# An antibody Fv on the helices of a cyanobacterial repeat protein

## The helix from E77 to M89 and its neighbors

The binder, an antibody Fv, covered a helical surface of a tetratricopeptide repeat protein from Cyanophyceae; repeats of this family commonly mediate protein–protein contacts. One helix presented three acidic residues, E77, E81 and E85, beside the hydrophobic I78, I82, V86 and M89. A neighboring stretch offered A39, A42, M43, Q46, L47 and A50. Binder residues carry the prefix H: or L: and are numbered sequentially along each chain; residues without a prefix belong to the target.

Target sequence: MHCLAIIYANQGDVEKAIAFYQQSLELKEKIGDVQGKTATFAMLGQLLAAQGDFDQALNYLQQSLKILQHLRSPDAEIVKEIIAEVEQMDGDRKFARGI

Starting binder, heavy and light chains: VH: EVQLVESGGGLIQPGGSLRLSCAASGLTVSDRSMHWVRQAPGKGLEWVSVLGTEGSTRYADSVKGRFTISRNNSKNTLYLQMNSLRAEDTAIYYCARLFFLAFGSWGQGTLVTVSS VL: DIQMTQSPSSVSASVGDRVTITCRASQGSYYGLAWYQQKPGKAPQLLIYAASKLQSGVPPRFSGSGSGTDFTLTITSLQPEDFASYYCQQIVFLGLATFGGGTKVEIK

Neither structures nor outcomes were measured: both were computed, with the effect of each sequence change inferred from how a structure prediction model rated the interface. In the starting model, the heavy chain dominated. H:R32 and H:R97 formed salt bridges with E85, H:S33 hydrogen-bonded to E81, and H:L98, H:F99, H:F100 and H:L101 lay against the helix. This design was the first running best.

## Light-chain loops and the glutamate row

Step 1 combined L:G32R, L:S52K and L:L94G. L:G32 had no steady contact, L:S52 only grazed A9, and L:L94 lightly touched D75 and I78. From what the model says, L:G32R, L:S52K and L:L94G together likely diminish binding, so the running best stayed. The model did not settle on a placement for the variant, which leaves its contacts unknown. Two long, charged side chains may have been hard to accommodate at this border.

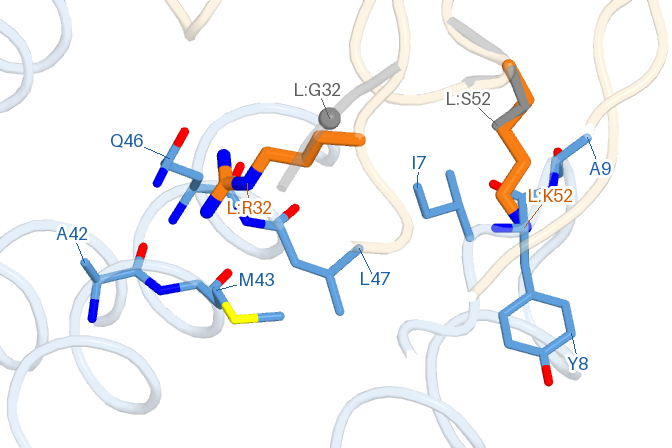
L:G32R and L:S52K laid onto the earlier pose, near A9, M43, Q46 and L47; the old side chains are gray, the new ones orange and the target's residues blue. The close-ups each come from a single predicted structure, whose polar contacts are dashed; the discussion ignores those that don't recur across predictions.

Step 2 brought H:E54Y, H:F100L, H:L101V and L:L94E. H:E54 bridged to K80 while sitting close to the like-charged E77, to which its backbone hydrogen-bonded. H:F100 packed on E85, V86 and M89, H:L101 on Q46 and I82, and L:L94 lightly touched D75 and I78. With these four mutations in place, the target is predicted to be engaged worse than by the running best, which was kept. No reliable pose emerged. L:L94E put a negative charge near D75, a possible source of repulsion.

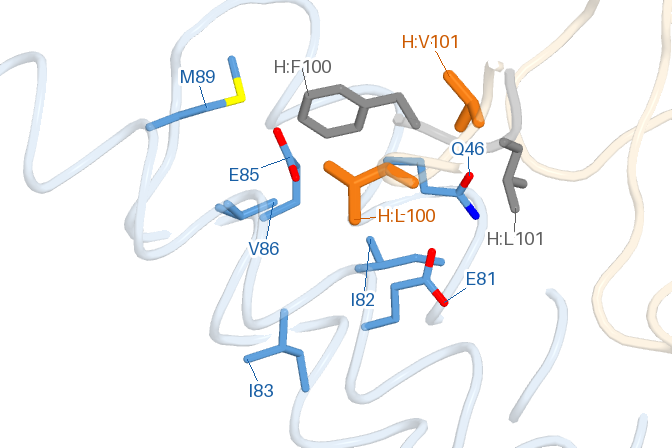
H:F100L and H:L101V laid onto the earlier pose, near Q46, I82, E85, V86 and M89.

Step 3 introduced H:S33H, H:R58N, L:Q27T and L:Y31F. H:S33 hydrogen-bonded to E81 through both backbone and side chain; H:R58 skimmed P74 and D75; L:Q27 had no steady contact; L:Y31 brushed A39, M43 and Q46. If the binder takes on this set, its engagement with the target will likely be impaired. The running best was unchanged, and the variant's own contacts could not be read with confidence. One plausible cost was the positive charge lost near D75 with H:R58N.

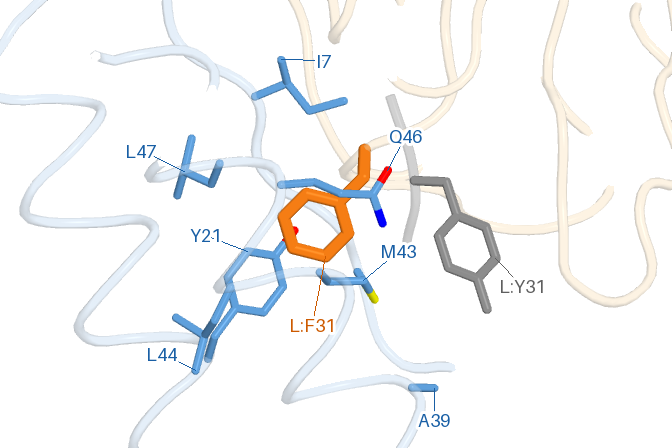
L:Y31F laid onto the earlier pose, near A39, M43 and Q46.

Step 4 joined H:S33W and H:E54H to L:Y30I and L:L94F. The first two positions held the E81 hydrogen bonds and the K80 salt bridge; L:Y30 lightly touched H2 and M43, and L:L94 did the same to D75 and I78. Basically, the combination pushes predicted binding downward, and the running best stood. Again the new arrangement was left unresolved. Tryptophan is far larger than serine and may not have fitted beside E81.

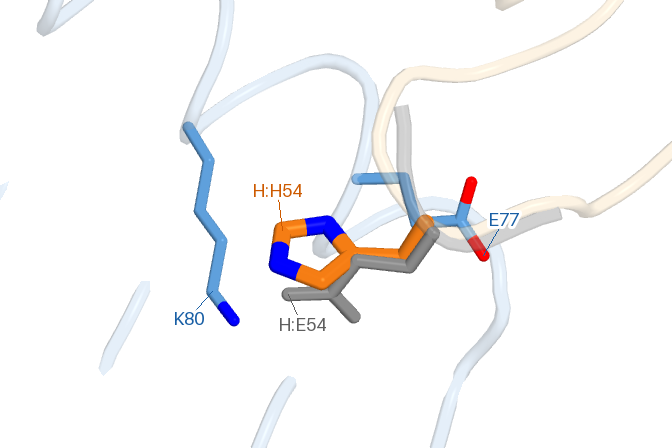
H:E54H laid onto the earlier pose, near E77 and K80.

Step 5 tested H:S33G, H:F99L, L:Y30I and L:G32A. H:S33 still supplied its E81 hydrogen bonds, H:F99 packed on E85, L:Y30 grazed H2 and M43, and L:G32 had no steady contact. Benchmarked against the running best, this variant ranked lower for predicted binding and was not carried forward. Its pose was too uncertain to interpret, but glycine has no side chain with which to replace serine's hydrogen bond.

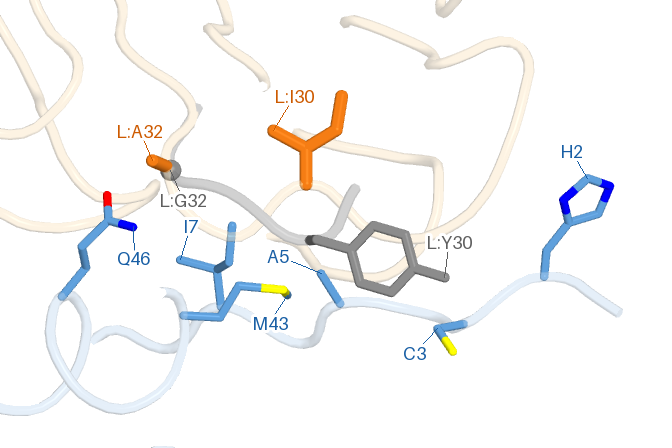
L:Y30I and L:G32A laid onto the earlier pose, near H2, M43 and Q46.

## CDR-H3 and CDR-L1

Step 6 comprised H:L98R, L:Y30E, L:Y31T and L:I91G. H:L98 packed on E81, L:Y30 and L:Y31 made only light contacts, and L:I91 made no steady one. The four mutations render the binder more potent, by prediction, at binding the target, and the variant became the running best. H:R98 formed salt bridges with E81 and E85, while L:E30 bridged to K28 and hydrogen-bonded to S24 and T40. L:T31 still touched A39 and M43 lightly, and L:G91 remained without steady contact. The pose shifted, H:T53 gained hydrogen bonds to E81, and some packing by H:F99, H:F100 and H:L101 was lost. The new pairs of opposite charge probably contributed, though the mutations were not separated.

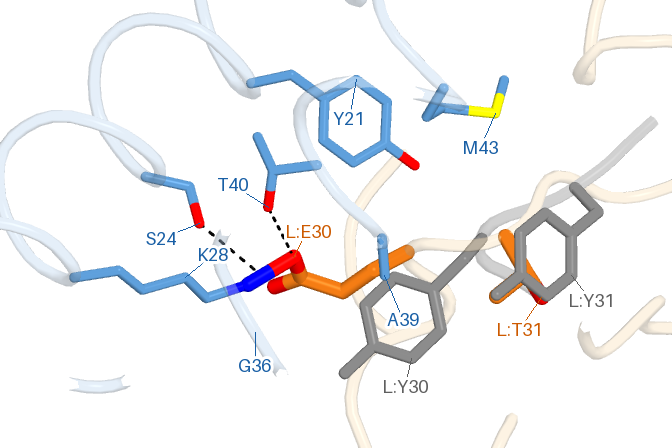
L:Y30E and L:Y31T, near S24, K28, A39, T40 and M43.

Step 7 changed H:R32K, H:S56Y, H:R98G and H:F100W. H:R32 packed on and bridged to E85; H:S56 hydrogen-bonded to E77; H:R98 held E81 and E85; H:F100 packed on Q46, I82, V86 and M89, with a backbone hydrogen bond to E85. From what the model says, this set likely diminishes binding by a large margin, and the running best was retained. The variant had no dependable pose. H:R98G removed a positive charge facing two glutamates, a likely part of the loss.

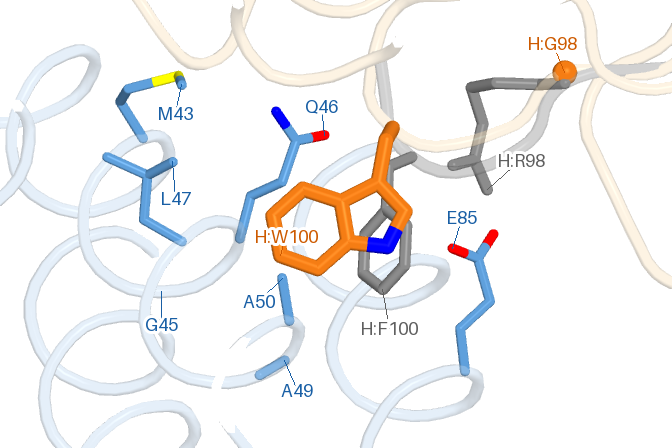
H:F100W and H:R98G laid onto the earlier pose, near Q46, A49 and E85.

Step 8 paired H:R32D with H:L101N and L:Y49M. H:R32 bridged to E85, H:L101 made a backbone hydrogen bond to Q46, and L:Y49 lightly touched A50. With these mutations in place, the target is predicted to be engaged far worse than by the running best, which remained. No trustworthy contacts were available, but H:R32D would set a negative charge near E85, where a positive one had been.

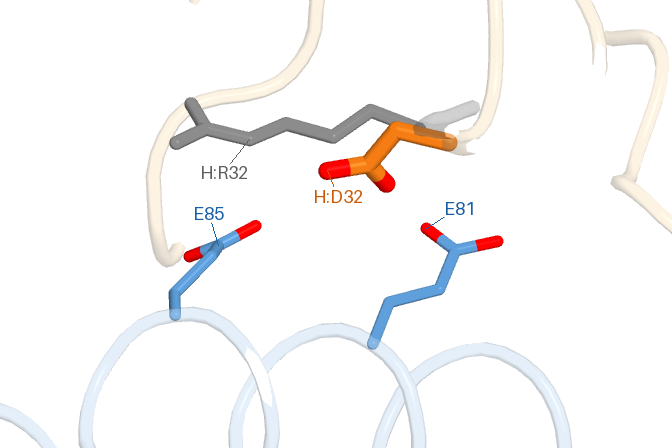
H:R32D laid onto the earlier pose, near E81 and E85.

## CDR-H2 beside I78 and CDR-H3 beside Q46

Step 9 made H:G52L, H:F100M and L:K53A. H:G52 grazed E77 and E81, H:F100 kept the contacts described in step 7, and L:K53 packed on A50 and hydrogen-bonded to its backbone. If the binder takes on this trio, its engagement with the target will likely be enhanced; it became the running best. H:L52 packed on I78. H:M100 packed on Q46 and M89 and kept its backbone hydrogen bond to E85, while L:A53 only grazed A50. H:L101 gained packing on Q46 and I82, whereas H:E54 lost its K80 salt bridge. Added hydrophobic contact at I78 may have helped outweigh the lost polar ones.

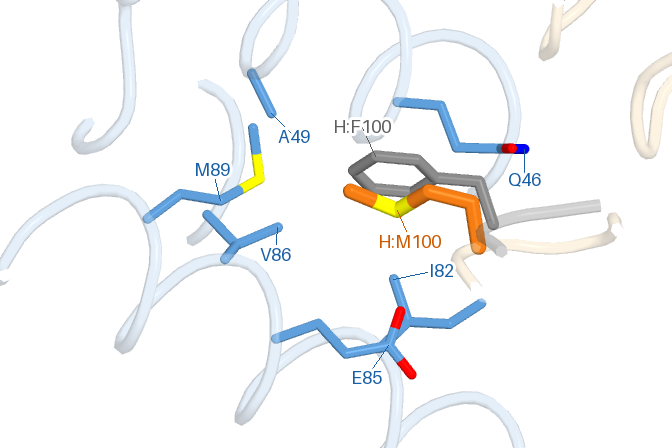
H:F100M, near Q46, I82, E85, V86 and M89.

Step 10 consisted of H:L52S, H:L101G, L:Y49N and L:F93W. H:L52 packed on I78, H:L101 on Q46 and I82, and L:F93 on A39, A42, D75, I78 and V79; L:Y49 lightly touched Q46 and A50. Basically, this set pushes predicted binding sharply downward, and the running best held. H:S52 hydrogen-bonded to E77, H:G101 kept only a backbone hydrogen bond to Q46, L:N49 lost contact, and L:W93 packed on just A42 and V79. The pose also shifted, restoring the H:E54–K80 salt bridge. Loss of two leucine side chains from hydrophobic contacts probably weighed more.

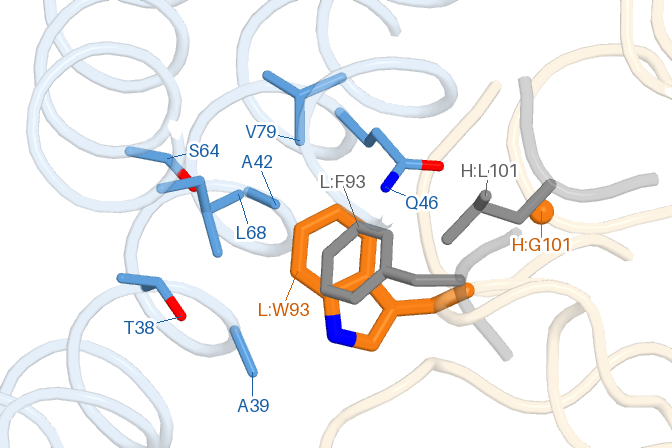
L:F93W and H:L101G, near A39, A42, Q46 and V79.

Step 11 assembled H:R98H, H:L101I, L:Y49M and L:L94P. H:R98 bridged to E81 and E85, H:L101 packed on Q46 and I82, L:Y49 lightly touched Q46 and A50, and L:L94 packed on P74 and D75, with a backbone hydrogen bond to D75. Benchmarked against the running best, the variant ranked far lower for predicted binding and was set aside. H:H98 kept only slight contacts, H:I101 packed on Q46 alone, L:M49 moved to I6, and L:P94 grazed I78. In the shifted pose, H:R58 did bridge to D75. Histidine, often uncharged, is a weaker partner for paired glutamates than arginine, which may explain part of the drop.

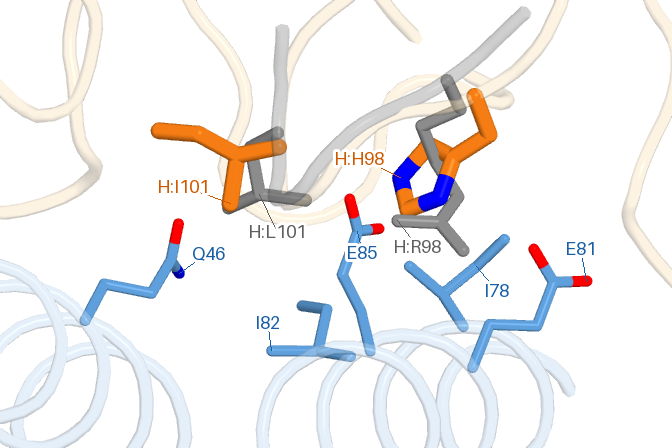
H:R98H and H:L101I, near Q46, I78, E81, I82 and E85.

## CDR-H2 and CDR-L3 from P74 to E81

Step 12 put H:E54D together with L:S29I and L:V92D. H:E54 packed on E77; the two light-chain residues had no steady target contact. The trio renders the binder much less potent, by prediction, at binding the target, so the running best stayed. H:D54 still packed on E77 despite their like charges, and L:I29 and L:D92 remained without contact. The pose shifted, and H:T53 exchanged its hydrogen bonds to E81 for one to E77. The mutated residues' own contacts do not explain so large a fall.

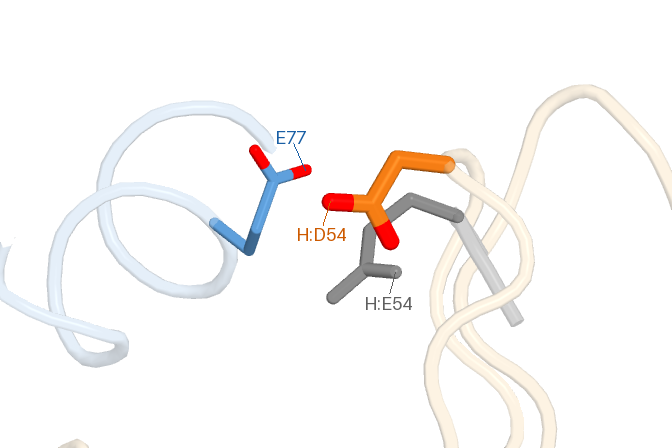
H:E54D, near E77.

Step 13 returned to H:E54D, now with H:F103L, L:L94T and L:L96I. H:E54 packed on E77, L:L94 packed on P74 and D75 with a backbone hydrogen bond to D75, and H:F103 and L:L96 made no steady contact. From what the model says, this combination likely enhances binding, and it became the running best. H:D54 again packed on E77, L:T94 only grazed D75 and I78, and the other two still lacked contact. The contacts do not account for the gain, but aspartate at H:54 was evidently compatible with a better prediction.

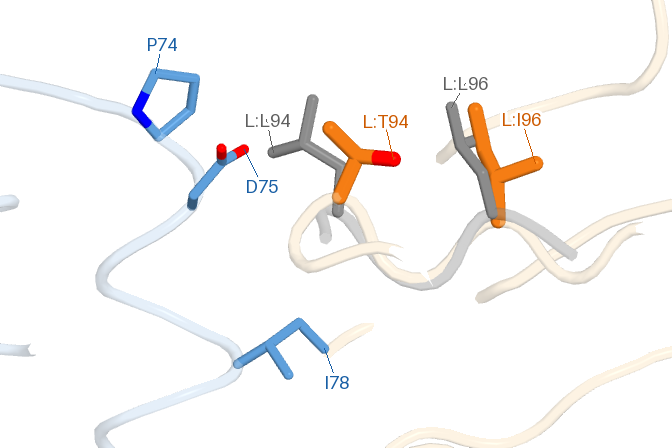
L:L94T and L:L96I, near P74, D75 and I78.

## Q46 and the surrounding loops

Step 14 covered H:T53S, H:F99H, H:L101I and L:Y49N. H:T53 packed on and hydrogen-bonded to E81, H:F99 grazed E85, H:L101 packed on Q46 and I82 with a backbone hydrogen bond to Q46, and L:Y49 packed on A50. With these mutations in place, the target is predicted to be engaged worse than by the running best, which was kept. H:S53 preserved every listed contact and H:H99 still grazed E85, but H:I101 retained only the backbone hydrogen bond and L:N49 lost contact. The pose shifted, and L:A50 no longer packed on Q46. Reduced nonpolar packing is a reasonable explanation.

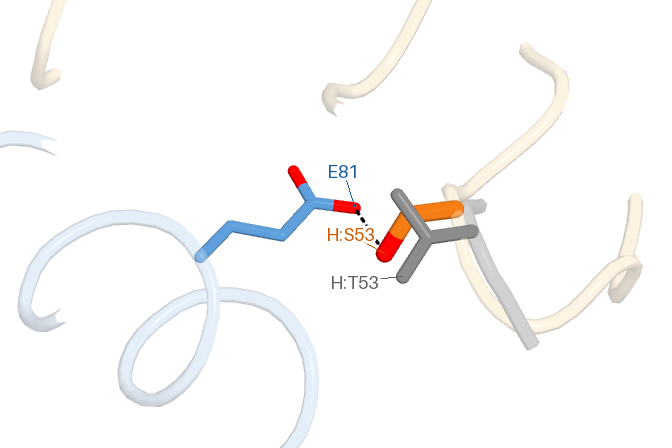
H:T53S, near E81.

Step 15 grouped H:F99I, H:L101A and L:A50V. H:F99 grazed E85, H:L101 packed on Q46 and I82, and L:A50 packed on Q46 and L47. If the binder takes on these mutations, its engagement with the target will likely be impaired; the running best was unchanged. H:I99 behaved like its predecessor, and L:V50 added M43 to its packing. H:A101, however, kept only its backbone hydrogen bond to Q46, and L:T31 lost its own. Alanine was probably too small to replace leucine's packing.

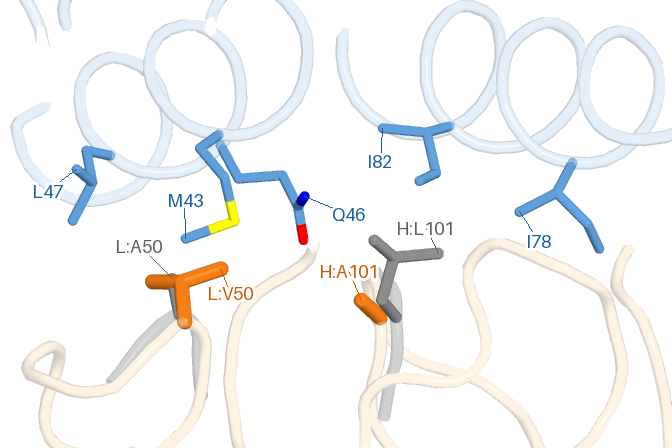
L:A50V and H:L101A, near M43, Q46, L47 and I82.

Step 16 applied H:S33I, L:E30P, L:G32Q and L:S52V. H:S33 hydrogen-bonded to E81; L:E30 bridged to K28, hydrogen-bonded to T40 and packed on A39; L:G32 grazed M43, and L:S52 grazed V14 and L47. Basically, the set pushes predicted binding far downward, and the running best remained. H:I33 packed on I78 and E81, L:Q32 packed on M43 and hydrogen-bonded to Q46, and L:V52 packed on V14. L:P30 was left with light contacts to A39 and M43. The lost hydrogen bonds to E81 and salt bridge to K28 plausibly outweighed these additions.

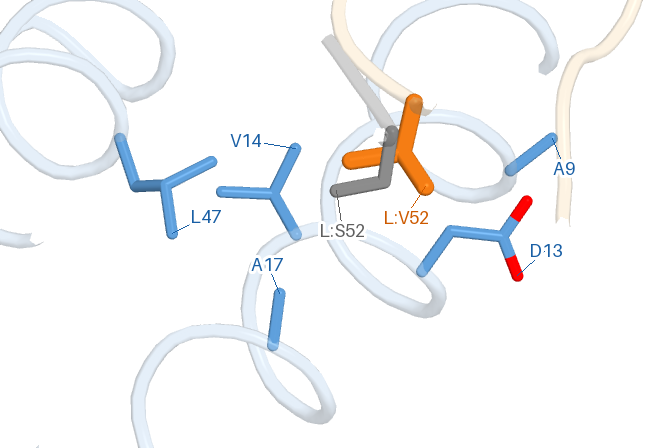
L:S52V, near A9, V14 and L47.

## The assembled interface

The overall best was the step 13 design, predicted to bind far better than the start. It carried H:G52L, H:E54D, H:L98R, H:F100M and H:F103L, with L:Y30E, L:Y31T, L:K53A, L:I91G, L:L94T and L:L96I.

Final binder, heavy and light chains: VH: EVQLVESGGGLIQPGGSLRLSCAASGLTVSDRSMHWVRQAPGKGLEWVSVLLTDGSTRYADSVKGRFTISRNNSKNTLYLQMNSLRAEDTAIYYCARRFMLALGSWGQGTLVTVSS VL: DIQMTQSPSSVSASVGDRVTITCRASQGSETGLAWYQQKPGKAPQLLIYAASALQSGVPPRFSGSGSGTDFTLTITSLQPEDFASYYCQQGVFTGIATFGGGTKVEIK

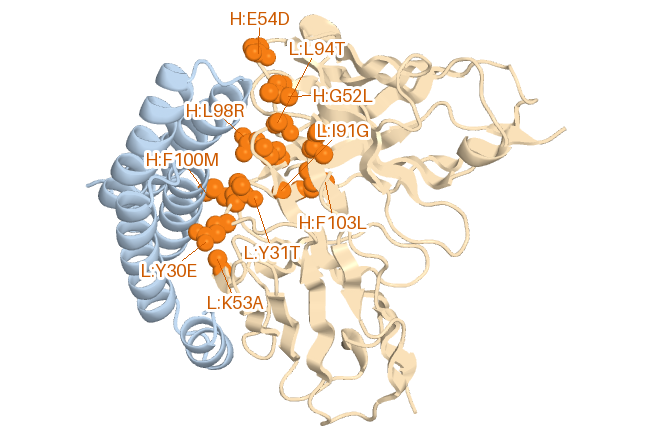
The whole final complex, with the target pale blue, the binder pale orange and the side chains that differ from the start shown as orange spheres.

## What this surface asks of a binder

The predictions favor positive charge opposite E81 and E85. Arginine served at H:98, where glycine and histidine appeared only in much weaker variants, and at H:32, where lysine and aspartate fared likewise. Beside them, H:33 favors a small hydrogen-bonding serine: histidine, tryptophan, glycine and isoleucine all occurred in losing sets. On the light chain, L:30 favors an acid facing K28 over isoleucine or proline.

Between the charges, the surface favors fitted hydrophobic side chains: leucine at H:52 against I78, methionine at H:100 against Q46 and M89, and leucine at H:101 against Q46 and I82. No replacement tried at H:101 accompanied a gain, not even isoleucine. L:F93 and L:A50 extend this packing around A39, Q46 and L47.

What to avoid is acid near E85 or D75, loss of the arginines, and trimming of H:L101. Nearly all mutations came in groups, so these remain tendencies rather than isolated effects, and the benefit of L:L94T, H:F103L and L:L96I has no clear explanation in the contacts.